Designing a Helical Minibinder Against RecX

A protein surface that mixes hydrocarbon with amides and charges poses a problem for a binder: covering the nonpolar parts displaces water from their polar neighbors, which then need other partners. The site considered here, on the regulatory protein RecX from Saccharospirillum, is such a surface. All structures and binding outcomes below came from computation, and none was measured.

Target sequence: MADTPWNSALNLLARREHSRVELARKLEQRFPDQPEAITEALDRLMEQGLQDDQRFAEAFFRSQLERNRGPIRIRHEARQKGIAEAMESQLAESDVDWYKLALDVATRKLGRDDPSQPKVQARLARFLAYRGFDGECVRNVLSQLRETPSSDDFEFVD

Starting binder sequence: MSGLSEEAKKKLRENEEMAEILEERIKELRKKVEKVPEEKKRELQHRLKVIQVMVEIGSEQMLKKAEGDLEDIQKEVE

Folding the sequences together gives this model.
């Protein structure tokens, strides 16, 4: 039958979850002259539980943690998806130890390199910053790696 | 009903039959999804809920889309 914002939204959601903003953008591109029908469809989807920003944010947060990303990058991606507020709720409720996550990731990246060398430290700093860890976290992780004595019990393997 | 062409009547019967088939496939897939690891389970359950609504609409377009989406989920849980 007719291609409508409601039907188009169902097609999109059947493939994966979307944030409201993401879904609205796709519908606006498809149906630029139907802003009221788009709003009605989005509201109806939320009322029926077929679209939910909090549920989307929860799933997105888990996927970012699986990719070992830090809070700065997670907030940036959430803003692009229009779920900044929902993501702040996820971050506030989370018990993730960002320092420990960053240390684990940096230890794996370090491998057998000497962490006291300035070139190694600069590379690790850029790596951690790219993944979204803040400057204080990065500095603390690099300091810890320099202070950790070499031992058979602590060995990083790629 | 008497105002519809024979082609239109055939199409309606075909859509009703397809909807019944897809309803059964959804039931079967819901059972398989219960065995999937938790990190994927909620997403797949939600996708099946959306597909259920598409089948309830029952138009030819929605049924063809639902069939394809169910095939995709089947591959993900195999």
């Amino acid at each position: 039958m007719a291609d409508t914002p409601w039907n188009s939204a169902l097609n999109l959601l059947a493939r994966r979850e979307h944030s409201r903003v993401e879904l609205a953008r796709k519908l606006e591109q498809r149906f630029p002259d139907q802003p009221e029908a788009i709003t009605e469809a989005l509201d109806r989807l939320m009322e029926q539980g077929l679209q939910d920003d909090q549920r989307f944010a929860e799933a997105f947060f888990r996927s970012q943690l699986e990719r070992n990303r830090g809070p700065i990058r997670i907030r940036h991606e959430a803003r692009q998806k229009g779920i900044a507020e929902a993501m702040e709720s996820q971050l506030a409720e989370s018990d993730v130890d960002w320092y420990k996550l960053a240390l684990d990731v940096a230890t794996r990246k370090l491998g057998r390199d000497d962490p006291s060398q300035p070139k190694v430290q600069a590379r690790l700093a850029r790596f951690l910053a790219y993944r979204g860890f803040d400057g204080e976290c990065v500095r603390n992780v690099l300091s810890q790696l320099r202070e950790t004595p070499s031992s058979d019990d602590f060995e990083f393997v790629d | 009903m008497s105002g519809l062409s024979e082609e239109a009547k055939k199409k309606l019967r075909e859509n009703e039959e397809m909807a019944e088939i897809l309803e059964e496939r959804i039931k079967e897939l819901r059972k398989k999804v219960e065995k999937v690891p938790e990190e994927k389970k909620r997403e797949l359950q939600h996708r099946l809920k959306v597909i259920q609504v598409m089948v309830e609409i029952g138009s030819e377009q929605m049924l063809k889309k639902a069939e394809g989406d169910l095939e995709d989920i089947q591959k993900e849980v195999e």

The 78-residue binder met the target with its second and third helices. Helix 2 lay across the target's L10, L13, A14 and L50, while helix 3 faced the target's N7, N11 and R15, with the binder's D69 and D72 forming salt bridges to that arginine. Each step made substitutions in the best design so far, called the baseline, and was judged against it.

Step 1 made the substitution E43->R in helix 2, where the glutamate had no lasting contact with the target. With E43->R in place, the binder was predicted to match the baseline, which was retained. The arginine found no partner either, which probably explains why reversing the charge mattered so little.

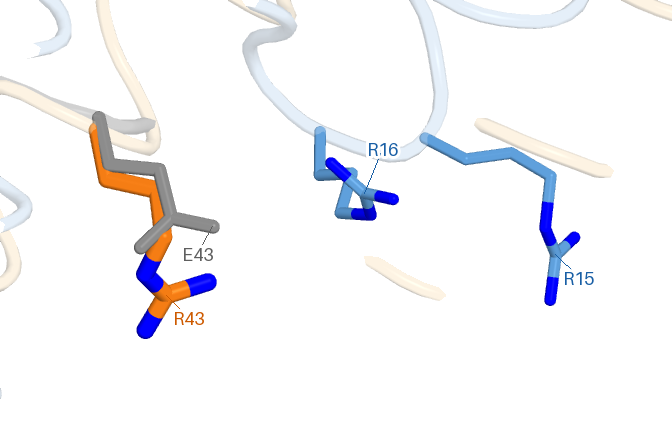
E43->R beside the target's R15 and R16, with the old side chain in gray, the new one in orange and target residues in blue. These views use one predicted model apiece and draw its polar contacts as dashes; the text counts only contacts that most of the models share.

Step 2 tested V50->R, replacing a helix 2 valine that nestled against the target's L10, L13 and A14. Per the model, V50->R severely impaired recognition of the target, and it was discarded. The variant could not be placed reliably on RecX. A long, charged side chain was presumably hard to accommodate among these nonpolar groups.

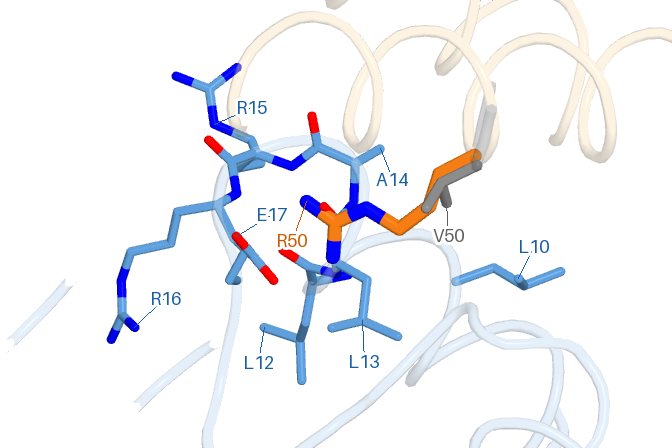
V50->R laid onto the baseline pose, with the target's L10 and L12 through E17.

Step 3 introduced R47->K in helix 2. The arginine had hydrogen-bonded to the backbone of the target's A14 and R15 and rested against R15. The binder with R47->K was predicted to underperform the baseline by a wide margin and was set aside. No dependable binding arrangement emerged. Since lysine preserves the positive charge, the result suggested a role for arginine's reach and its flat guanidinium group, which can donate several hydrogen bonds.

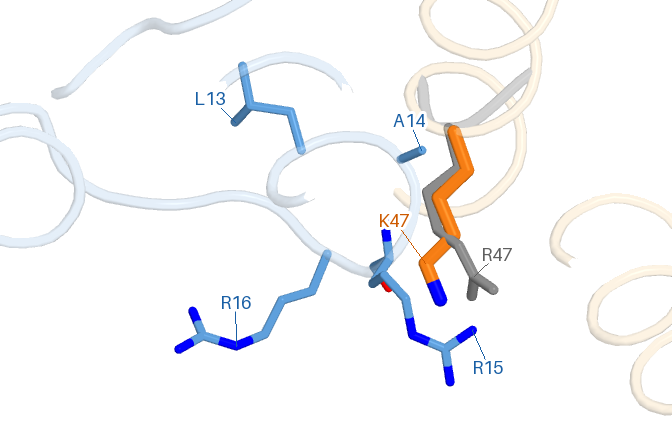
R47->K laid onto the baseline pose, with the target's L13, A14, R15 and R16.

Step 4 made M62->Q in helix 3, where the methionine lay against the target's N7. With M62->Q in place, the binder was predicted to outperform the baseline greatly, and it became the new baseline. Glutamine kept the contact with N7 and added a hydrogen bond to it. Pairing one amide with another may have helped in this setting, although a single bond is an uncertain explanation for so large a gain.

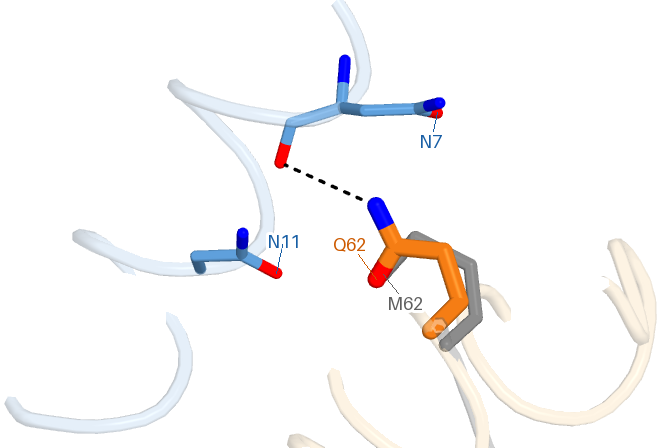
M62->Q with the target's N7 and N11.

Step 5 tested G68->A, at a helix 3 glycine that made no persistent contact with RecX. Per the model, G68->A left recognition essentially intact, and the baseline stood. The alanine also stayed clear of the target. Alanine generally suits a helix better than glycine, but no benefit was evident here.

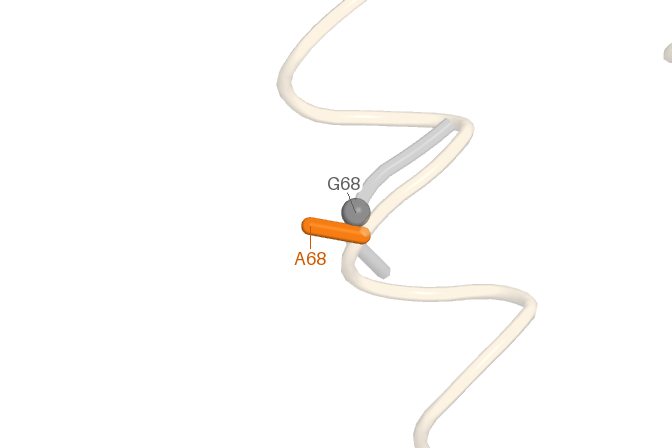
G68->A, with no target residue close enough to be drawn.

Step 6 introduced V53->A in helix 2, whose valine touched the target's L10 and L50. The binder with V53->A was predicted to fall far short of the baseline and was rejected. Its position on the target became uncertain. Alanine lacks the two methyl branches of valine and was probably too short to fill the space between the leucines.

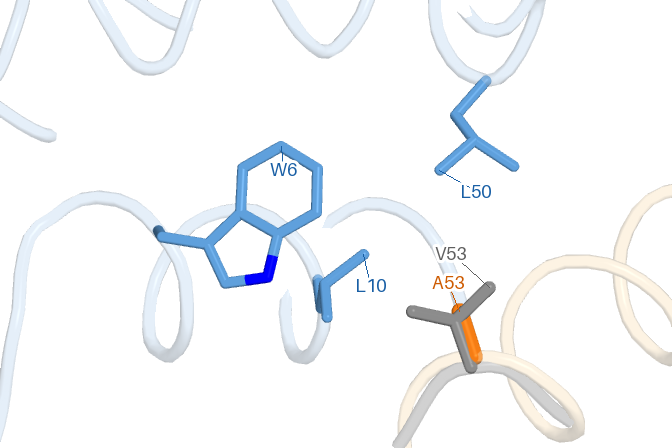
V53->A with the target's W6, L10 and L50.

Step 7 combined E39->L and M54->A in helix 2. The glutamate had no regular partner on RecX, whereas the methionine covered the target's L10. With both in place, the binder was predicted to underperform the baseline badly, and neither was kept. L39 gained a contact with the target's R62, but A54 only grazed L10. Lost nonpolar packing was a plausible cause, though the two effects could not be separated.

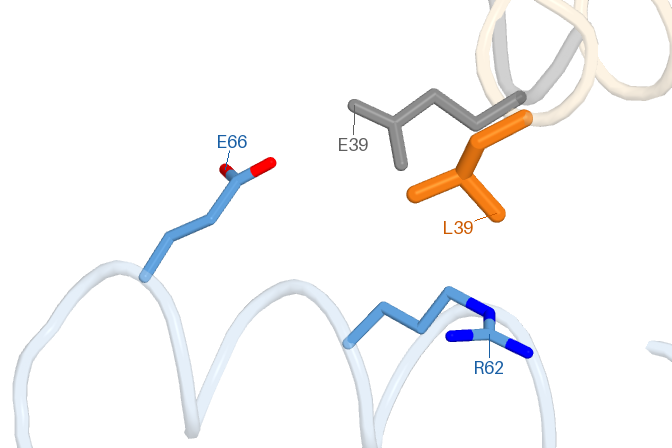
E39->L with the target's R62 and E66.

Step 8 tested R47->Y. The baseline arginine lay against the target's A14 and R15 and bonded to their backbone. Per the model, R47->Y sharply impaired recognition, so the arginine stayed. The variant had no well-defined placement. Tyrosine is large and flat, but its rigid ring and single hydroxyl apparently could not reproduce the arginine's interactions.

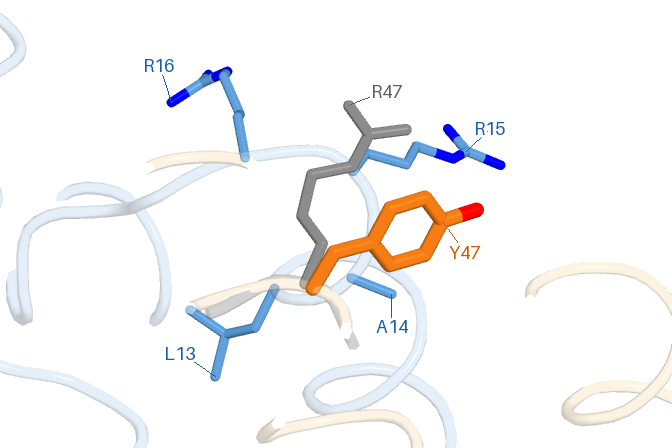
R47->Y with the target's L13, A14, R15 and R16.

Step 9 paired E39->Q, at a position free of lasting contacts, with R47->E, at the arginine that held the backbone of the target's A14 and R15. The binder with this pair was predicted to do far worse than the baseline and was dropped. The complex could not be modelled with any assurance. Glutamate cannot ordinarily donate hydrogen bonds to backbone carbonyls, making R47->E the likelier cause, although it was not tested alone.

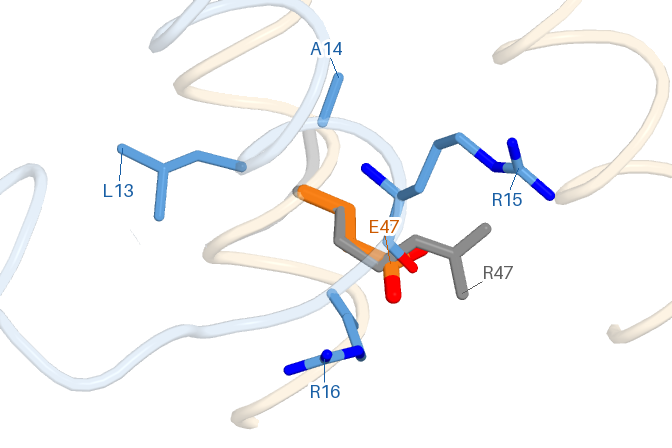
R47->E laid onto the baseline pose, with the target's L13, A14, R15 and R16.

Step 10 made I57->T and E67->K. The isoleucine, in helix 2, brushed the target's W6, N7 and L10, and the glutamate, in helix 3, had no consistent contact. With both in place, the binder was predicted to outperform the baseline clearly, and both were carried forward. Neither new residue engaged the target steadily, so the contacts did not explain the gain, and neither substitution could be credited individually.

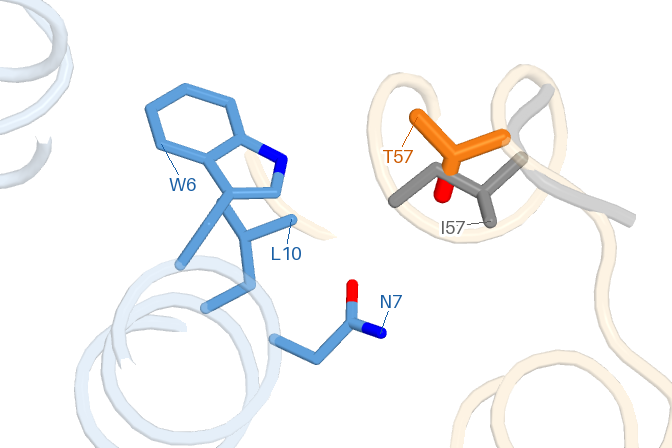
I57->T with the target's W6, N7 and L10.

Step 11 combined R47->S and K49->H in helix 2. In this baseline, the arginine touched the target's A14 and R15 and bonded to the backbone of A14, while the lysine touched the target's L50 and bonded to the backbone of Q48. Per the model, the pair plainly impaired recognition, and it was not adopted. Serine preserved the bond to A14 but lost the packing, and histidine stayed against L50 but lost the bond to Q48. The binder's H46 also lost its hydrogen bond to the target's R55. Any of these losses could have contributed.

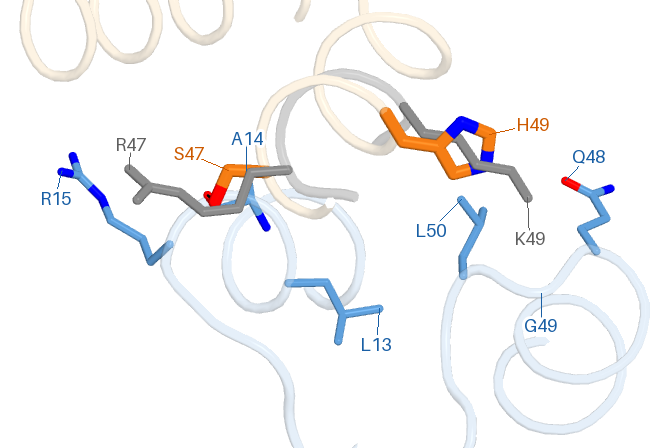
R47->S and K49->H with the target's L13, A14, R15, Q48, G49 and L50.

Step 12 introduced H46->D in helix 2. The histidine sat among the target's E17, L50 and R55, hydrogen-bonding to R55 and to the backbone of L50. The binder with H46->D was predicted to underperform the baseline severely and was discarded. It adopted a different pose, in which the aspartate had no stable partner. Although an acid might have paired with R55, it lacked the ring's packing surface and donor nitrogen, and it may have been repelled by E17.

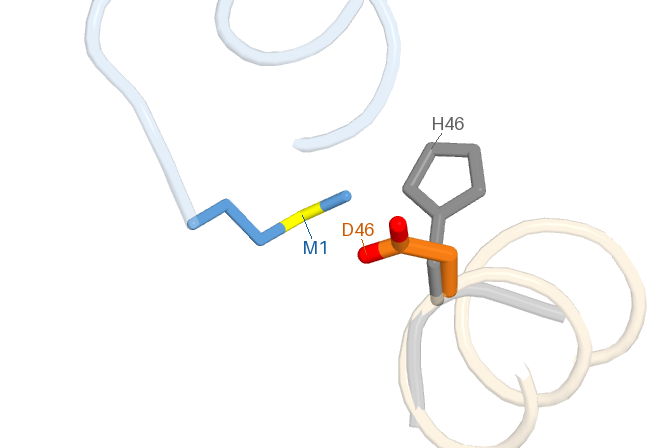
H46->D with the target's M1, the old binder being laid onto the new pose.

Step 13 tested the reversion Q62->M. The glutamine still touched the target's N7 but now hydrogen-bonded to N11. With Q62->M in place, the binder was predicted to roughly match the baseline, so glutamine remained. Methionine touched both N7 and L10, perhaps trading a hydrogen bond for nonpolar contact. The large advantage of glutamine in step 4 thus did not recur, and may have depended on the background, which now included T57 and K67.

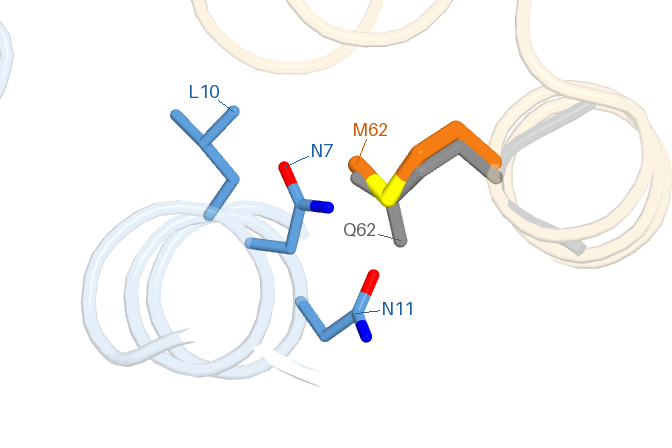
Q62->M with the target's N7, L10 and N11.

Step 14 made K65->M in helix 3, where the lysine leaned against the target's N11. Per the model, K65->M left recognition about the same, and the lysine was retained. Methionine made the same contact, suggesting that a long, flexible side chain sufficed here with or without a charge.

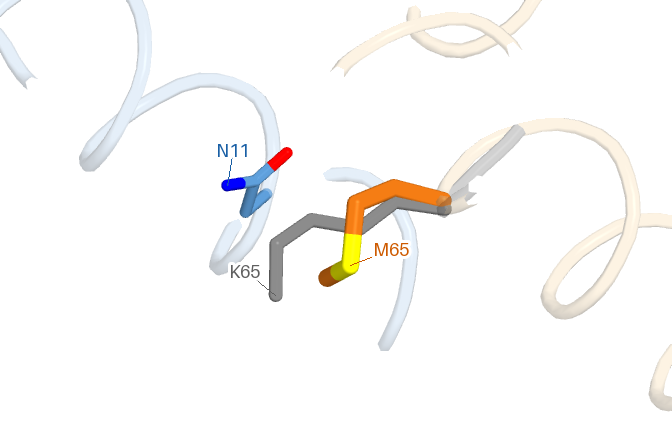
K65->M with the target's N11.

Step 15 tested R47->D, replacing the arginine that contacted the target's A14 and R15 and bonded to the backbone of A14. The binder with R47->D was predicted to lag far behind the baseline and was rejected. It found no convincing placement on RecX. The nearby R15 might seem to invite an acid, but aspartate probably offered neither the hydrogen-bond donors nor the packing surface that this position used.

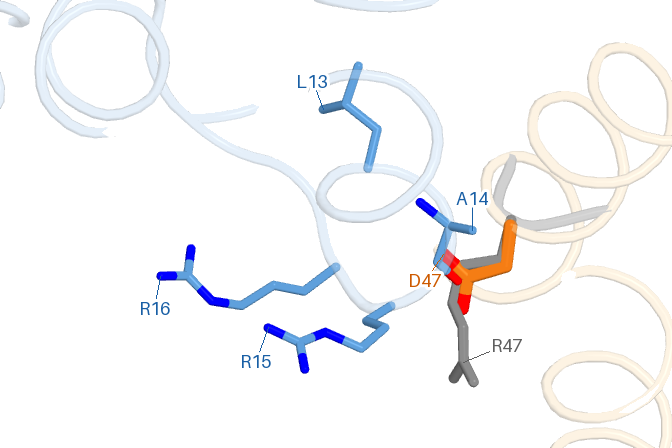
R47->D laid onto the baseline pose, with the target's L13, A14, R15 and R16.

Step 16 introduced D69->H in helix 3. The aspartate, originally salt-bridged to the target's R15, by now made only glancing contact with A14 and R15. With D69->H in place, the binder was predicted to outperform the baseline clearly, and the substitution was kept. Histidine settled against A14 and R15 and hydrogen-bonded to the target's N11. Meanwhile the binder's Q62 regained its bond to N7, and K65 left N11 for a salt bridge with the target's D3. The gain plausibly reflected both the ring's fit and these rearrangements.

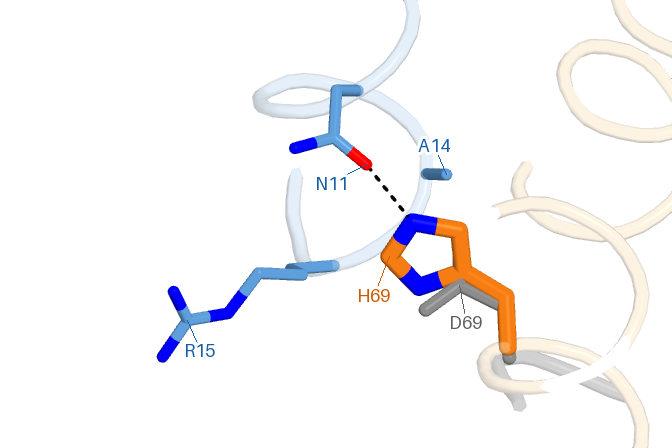
D69->H with the target's N11, A14 and R15.

This was the best design overall. It carried I57->T, M62->Q, E67->K and D69->H, had a confidently modelled interface, and was predicted to bind far better than the starting design.

Final binder sequence: MSGLSEEAKKKLRENEEMAEILEERIKELRKKVEKVPEEKKRELQHRLKVIQVMVETGSEQQLKKAKGHLEDIQKEVE

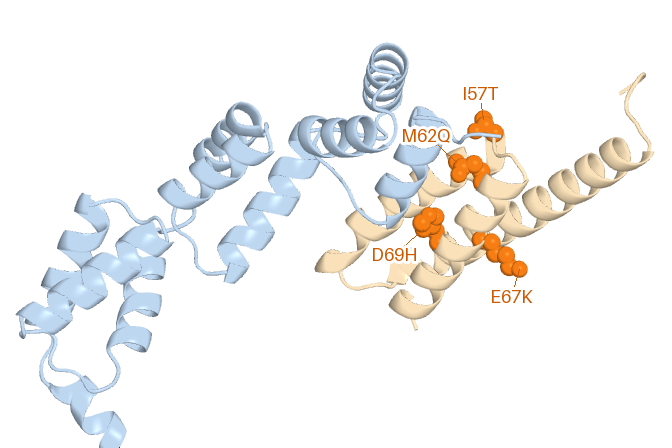
The final complex, with the target in pale blue, the binder in pale orange and the side chains that differ from the start as orange spheres.

The predictions favor a nonpolar center on helix 2, with the binder's V50, V53 and M54 covering the target's L10 and its neighbors. Charge at position 50 and a smaller side chain at 53 are best avoided, as perhaps is truncation at 54. Beside this center, they favor histidine over an acid at 46, where it meets the target's E17, L50 and R55, and arginine at 47 to grip the backbone at A14 and R15. Every variant lacking that arginine was predicted to be worse, even the one with lysine.

On helix 3, the predictions allow more latitude. They favor histidine over aspartate at binder position 69, where the ring can both pack and hydrogen-bond. Position 62, facing the target's N7, suits glutamine, with methionine comparable in one background, and position 65 accepted either lysine or methionine before H69 was introduced. Overall, this site appears to want close nonpolar packing bordered by side chains that both cover its surface and satisfy its polar groups, and a nearby target arginine is not reason enough to introduce an acid.